# Editing a nanobody against a Planctomycetota TPR protein

The target was a TPR repeat-containing protein from Planctomycetota, possibly a single domain of it.

Target sequence: MSRREKIEAMLVDDPTDTFLRYSLAMEFRSEGNSEQSLEKLGELTRDKEPYVPAFFMAGQQLVELGRVDEARGMLRDGIEEARRQGNSHAAAEMSELLASLGSLGEGSDADEDDDL

Starting nanobody (VHH): QVKLQQSGGGLVQPGGSLRLSCAASESLGNFLIEGWYRQAPGNQRELVATITLGGSTNYADSVKGRFTISRDNAKNTVYLQMNNLEPGDTAVYYCNLVRPKSFSSTERYWGQGTQVTVSS

The two are predicted to dock like this:
Amino acid sequence: MSRREKIEAMLVDDPTDTFLRYSLAMEFRSEGNSEQSLEKLGELTRDKEPYVPAFFMAGQQLVELGRVDEARGMLRDGIEEARRQGNSHAAAEMSELLASLGSLGEGSDADEDDDL
Amino acid sequence: QVKLQQSGGGLVQPGGSLRLSCAASESLGNFLIEGWYRQAPGNQRELVATITLGGSTNYADSVKGRFTISRDNAKNTVYLQMNNLEPGDTAVYYCNLVRPKSFSSTERYWGQGTQVTVSS
Repeated sequence: MSRREKIEAMLVDDPTDTFLRYSLAMEFRSEGNSEQSLEKLGELTRDKEPYVPAFFMAGQQLVELGRVDEARGMLRDGIEEARRQGNSHAAAEMSELLASLGSLGEGSDADEDDDL
Repeated sequence: QVKLQQSGGGLVQPGGSLRLSCAASESLGNFLIEGWYRQAPGNQRELVATITLGGSTNYADSVKGRFTISRDNAKNTVYLQMNNLEPGDTAVYYCNLVRPKSFSSTERYWGQGTQVTVSS
């Protein structure tokens, strides 16, 4: 039985378990299924109590895929949520990654013209 | 431990060009982001240019159109081509490589620094 199948079986009994849902997203990533991984991580970011590691992992995956504008957005949302939850360490880690993408002062209003 | 060896700096006249190199002791494919930062005396270290694993680049406004970041994966080397250099580009330049350490953190490696001096 694959690790993903084991996690899916555990989710039958605990379908809303945050760690199992996160673990499933990571198994999709390890199998090269970035779309399903990002979808599951996105769900975790929209939970009633958002799961902060999901923002960070989605941000990293988006950078790997070259989807840098999406990565910046995910990291900014994750920083805001981490601060709201009192998780200063996670906020700092995501802030460092975001800074590496050139968030300081660059293109702050670059898409002002057309918002399609 | 990752080791970074920088080269290519020096003294140049305004309008001149230099290419900085940063050779890594392991594959560049192991890193999420490669970048160049600079620090002039009395200033904070500032981002100059970055390139992601996927090839997306980002530049500080002050260097856009003049500087180009690139890499050669076969040589595990990151480059910064600097054209139309100005006295304000005078600084110590540092390469930086970013690697995921765990789900919630990254690890950063810094080169030793290379002096670039643009003298009128």

Residues are numbered sequentially along each chain, not by an antibody scheme. All structures and binding effects here were computed, not measured.

## The site

The site was mostly helical. In the binder's CDR1, L32 lay against target V63 and E64, and I33 against target S100 and L101. CDR2 hydrogen-bonded to the target backbone at G66, S100 and L101, while CDR3 reached target Y22, F56, E93 and E96.

## L32R and L53P

Combining L32R in CDR1 with L53P in CDR2 was predicted to impair binding severely. The variant had no reliable pose, leaving no new contacts to inspect. A charge beside target V63 may have been costly, or proline may have distorted CDR2, where L53 had made no consistent contact.

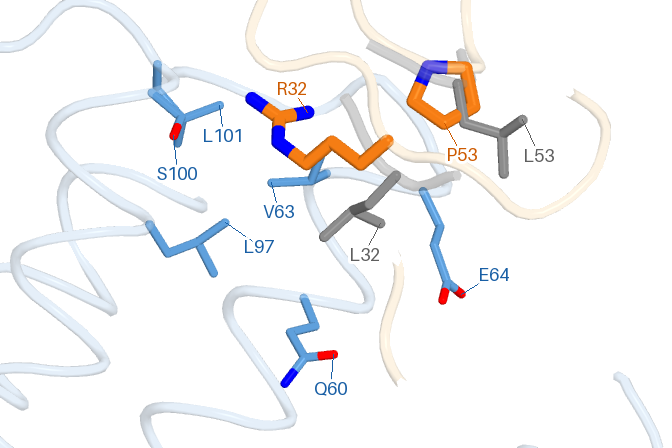
L32R and L53P overlaid on the earlier pose near target V63 and E64, with old side chains gray, new ones orange and target residues blue. Throughout, dashed lines are the polar contacts of just the one model drawn; the text counts only contacts that most of the models share.

## L32V and I33F

The CDR1 pair L32V and I33F was expected to reduce affinity sharply. Again, the nanobody could not be placed with confidence. Valine shortened the side chain facing target V63 and E64, while phenylalanine enlarged the one facing target S100 and L101. Either could have spoiled the fit.

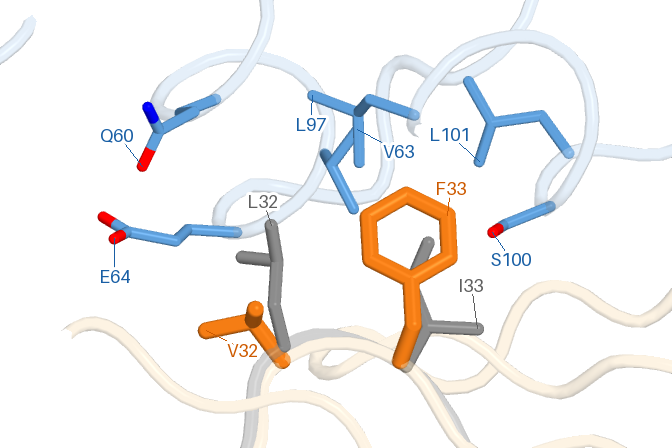
L32V and I33F overlaid on the earlier pose, beside target V63, E64, S100 and L101.

## I33Y

With I33Y alone, the modelled interface deteriorated badly. No dependable pose remained, suggesting that the space isoleucine filled against target S100 and L101 could not take a large aromatic ring.

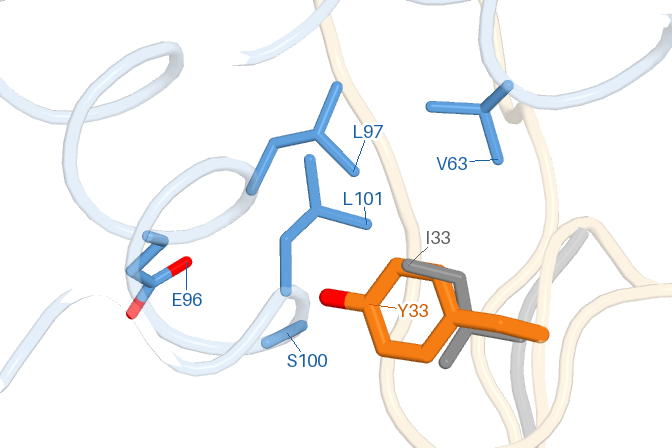
I33Y overlaid on the earlier pose, with target L97, S100 and L101.

## L32K and S56R

L32K in CDR1 and S56R in CDR2 were together predicted to be highly damaging. Long, charged side chains replaced a leucine resting on target V63 and a serine bonded to the backbone of target G66. Without a credible pose, the cause stayed unclear. The starting nanobody remained the best design so far.

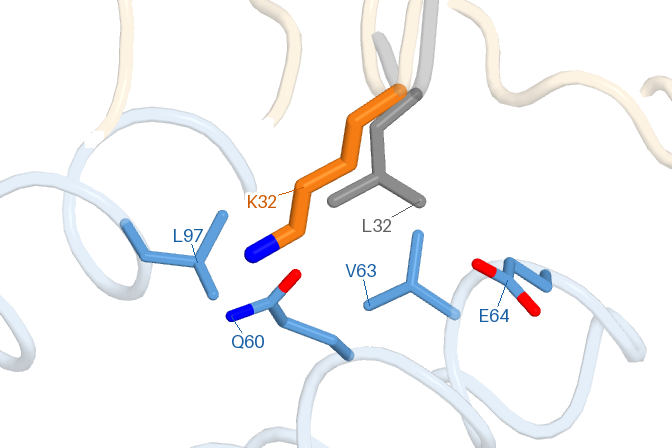
L32K overlaid on the earlier pose, near target Q60, V63 and E64.

## S56N and S104M

S56N in CDR2 and S104M in CDR3 were together predicted to strengthen binding greatly. Binder S104 had touched only target F56, whereas methionine also reached target P53 and A90. Its flexible, nonpolar chain plausibly suited this hydrophobic patch.

Binder N56 traded serine's hydrogen bond for packing against target G66 and V68. Elsewhere, binder P100 met target Q60, and framework L47 left target S100. Neither edit was tested alone, and both were carried forward.

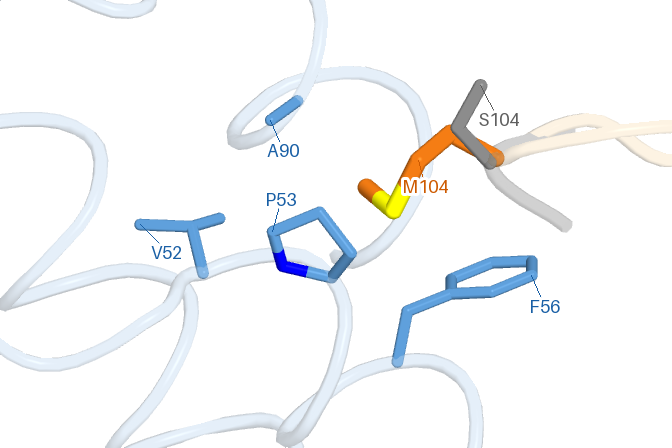
S104M with target V52, P53, F56 and A90.

## N56H

N56H was predicted to weaken binding relative to the new best design so far. Histidine kept asparagine's contact with target V68 but not G66, and binder I33 lost target L101. The ring may have fitted less closely against the target's loop, and N56 stayed.

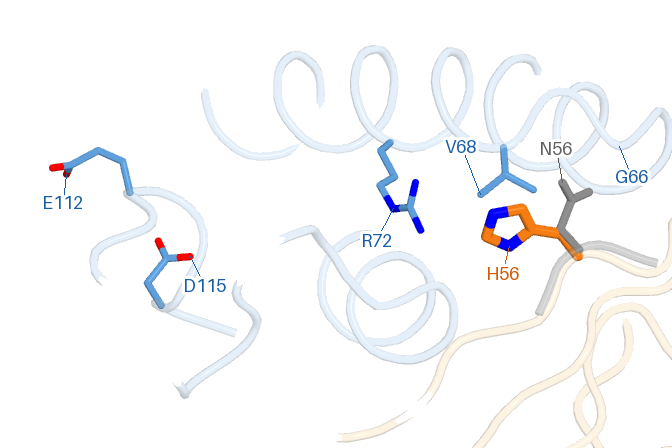
N56H with target G66, V68 and R72.

## L32K and G54P

Pairing L32K with G54P in CDR2 was expected to reduce affinity drastically. Binder L32 had nestled against target Q60, V63 and E64, and G54 had grazed target V63, but the variant gave no trustworthy pose. Lost hydrophobic packing or a stiffened loop could have been responsible.

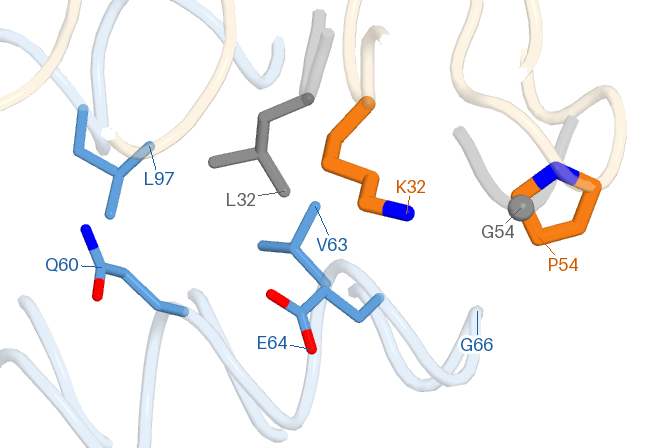
L32K and G54P with target Q60, V63, E64 and G66.

## S105R

S105R in CDR3 was predicted to be tolerated, with little net change. Serine had only brushed target F56 and E93. Arginine lay against target H89 and hydrogen-bonded to it, while the backbone of binder T106 bonded to target E93. The cost of immobilizing and desolvating arginine may have cancelled these gains, and the edit was not kept.

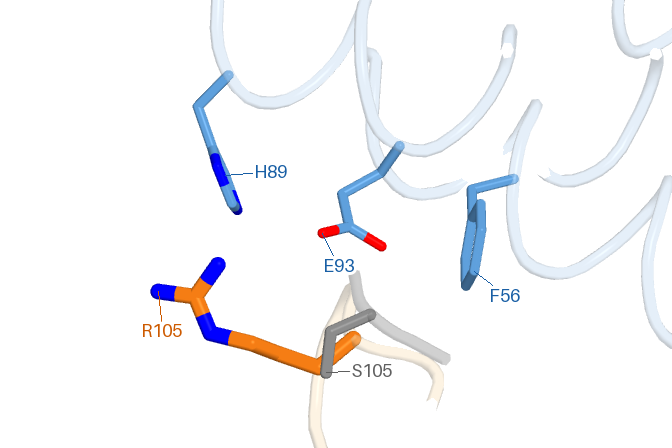
S105R with target F56, H89 and E93.

## G54S

With G54S in CDR2, the modelled interface improved. Where glycine had scarcely reached target V63, serine formed a hydrogen bond to the backbone of target G66. A small polar residue apparently suited this exposed stretch of main chain, and S54 joined the best design so far.

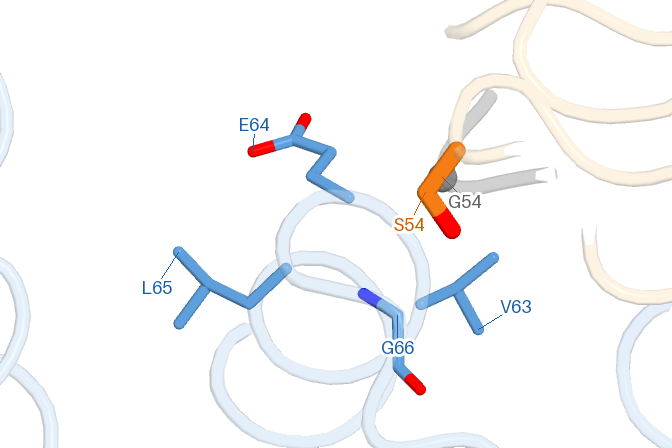
G54S with target V63, E64, L65 and G66.

## M104S and R108K

The CDR3 edits M104S and R108K were predicted to weaken binding substantially. Serine kept target P53 but gave up F56 and A90. Lysine formed salt bridges with target E93 and E96, but lacked arginine's hydrogen bonds to target S100 and the E96 backbone.

The pose also shifted, and CDR2 lost its hold on target G66 despite gaining contacts elsewhere. Removing methionine's hydrophobic packing was a plausible cause, though the two edits could not be separated.

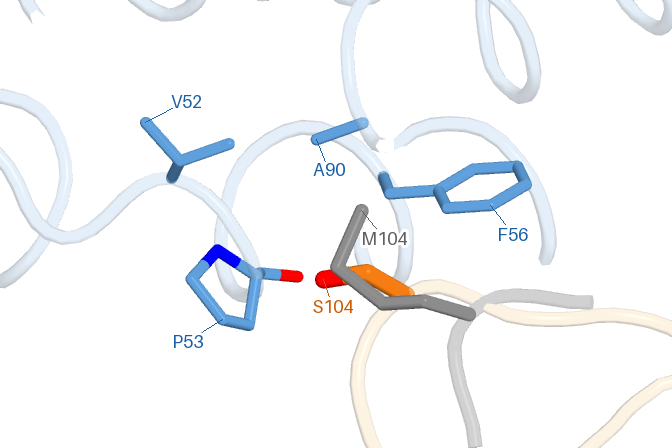
M104S with target V52, P53, F56 and A90.

## P100L

P100L in CDR3 was predicted to be very damaging. Leucine retained proline's contact with target Q60 and added target F56, while binder M104 gained target M94. The contacts did not explain the result; perhaps the loop depended on proline's rigidity.

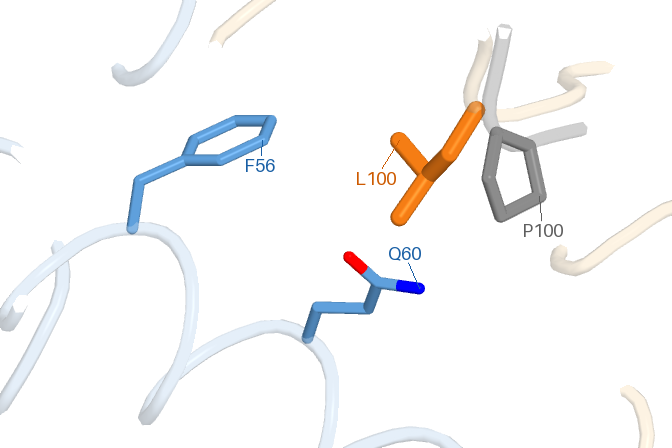
P100L with target F56 and Q60.

## V98L and T106I

V98L and T106I, both in CDR3, were expected to enhance affinity. Binder T106 had leaned on target F56; isoleucine also covered target E96 and bonded through its own backbone to target E93. Its extra nonpolar surface probably suited the aromatic ring and the glutamate's carbon stem. Binder L98 only skimmed target L97 and S100, much as valine had skimmed the latter.

Binder L47 and T50 also engaged target S100, and binder N58 settled against target L101, although binder R108 packed less against target E96. The benefit may therefore have been spread across the interface. Both edits were kept.

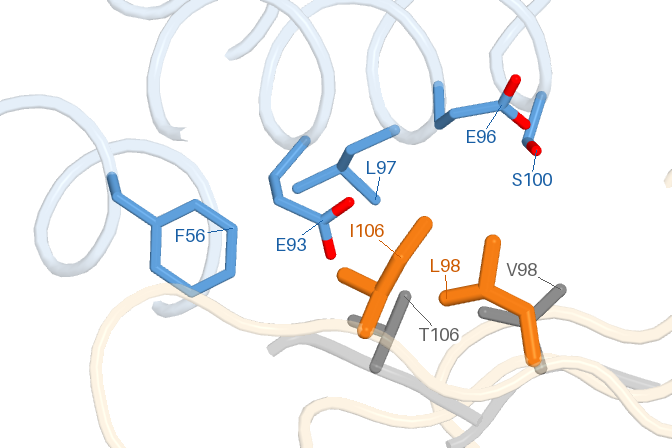
V98L and T106I with target F56, E93, E96, L97 and S100.

## T52A and N58M

With T52A and N58M in CDR2, the modelled interface deteriorated sharply. Alanine hardly reached target V63, which threonine had pressed against. Methionine exchanged asparagine's packing on target L101 and G102 for glancing contact with R72 and L101, and binder L47 lost target S100. Both edits seemed to loosen the fit.

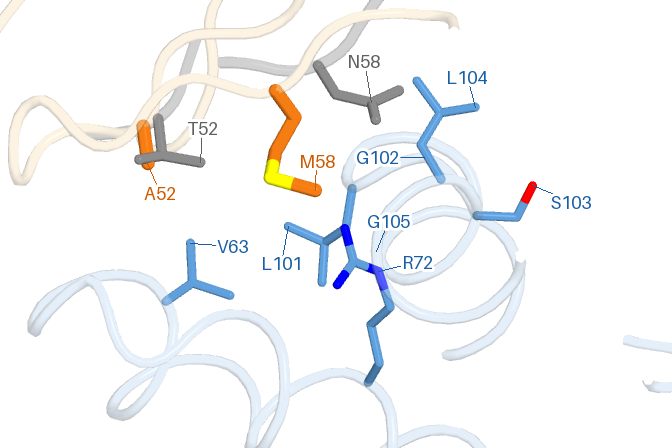
T52A and N58M with target V63, R72, L101 and G102.

## S54A and I106V

S54A and I106V left predicted binding about the same. Valine preserved isoleucine's contacts with target F56, E93 and E96, though binder M104 lost a backbone hydrogen bond to target H89. Alanine gave up the bond to target G66, but binder N56 formed one instead, possibly compensating. The best design so far retained S54 and I106.

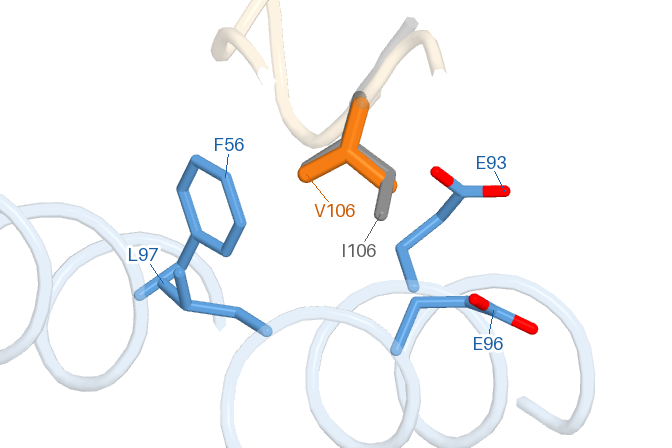
I106V with target F56, E93, E96 and L97.

## R108H

R108H was predicted to be roughly neutral. Histidine hydrogen-bonded to target E96 but lacked arginine's salt bridge there and its bond to target S100, while binder I106 gained target L97. The salt bridge thus appeared dispensable, but the edit was not adopted.

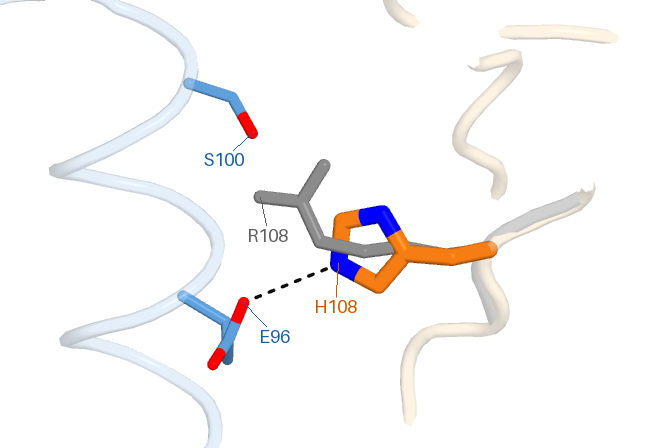
R108H with target E96 and S100.

## T52I and T57Y

The CDR2 pair T52I and T57Y was predicted to impair binding heavily. Isoleucine touched target V68 and L101 in place of V63, and binder position 57 had no stable contact before or after. Binder N58 gained a hydrogen bond, but binder I33, L47 and T50 lost contacts at target S100 and L101. The larger residue at 52 may have displaced its neighbours, although an indirect effect of tyrosine remained possible.

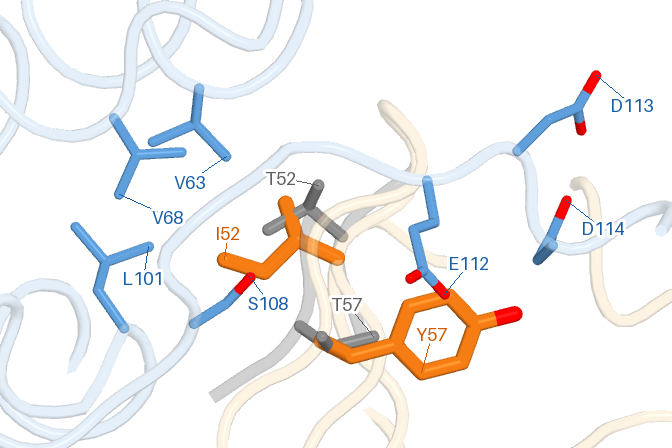
T52I and T57Y with target V63, V68 and L101.

## I33V and T50S

I33V in CDR1 and T50S in CDR2 were expected to leave affinity essentially unchanged. Valine kept target S100 but lost L101, and serine preserved threonine's bond to the target S100 backbone. Binder L32 and L98 gained target L97, perhaps offsetting contacts lost by binder L47 and R108. Neither edit was carried forward.

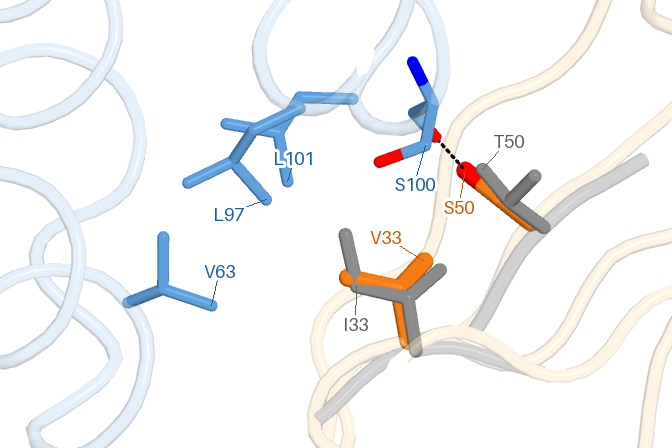
I33V and T50S with target V63, L97, S100 and L101.

## The design with G54S, S56N, V98L, S104M and T106I

The best design overall carried these five edits. Its interface was modelled with confidence, and it was predicted to bind far better than the starting nanobody.

Final sequence: QVKLQQSGGGLVQPGGSLRLSCAASESLGNFLIEGWYRQAPGNQRELVATITLSGNTNYADSVKGRFTISRDNAKNTVYLQMNNLEPGDTAVYYCNLLRPKSFMSIERYWGQGTQVTVSS

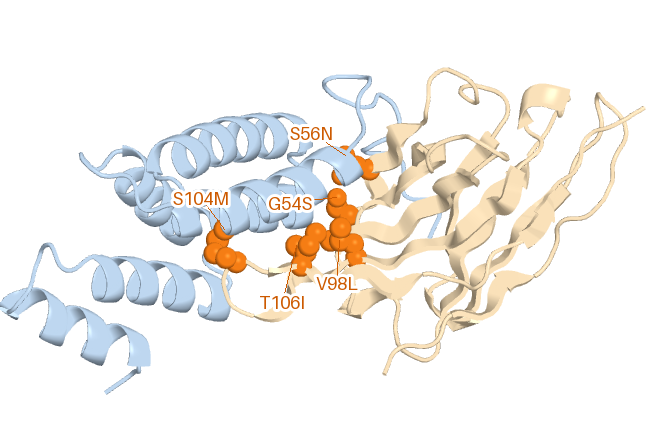
The whole final complex, with the target pale blue, the binder pale orange and side chains that differ from the start as orange spheres.

## What this target wants

The predictions favored nonpolar CDR3 side chains around target F56: methionine at binder 104, which also reached target P53, A90 and M94, and isoleucine or valine at binder 106. At target G66, they favored compact polar residues, with binder S54 or N56 bonding to the backbone. Binder 108 could meet target E96 with arginine or histidine.

Around target V63, S100 and L101, the models preferred a close fit from the binder: leucine at 32, isoleucine or valine at 33, a small hydroxyl side chain at 50, threonine at 52 and asparagine at 58. Many of these preferences, like those at 104 and 106, rested on paired edits.

Single edits gave the clearest predicted warnings, against tyrosine at binder 33, histidine at 56 and leucine in place of P100. Paired edits also cast doubt on positive charge at binder 32 and new prolines in CDR2. Extra contacts alone did not guarantee better predicted binding.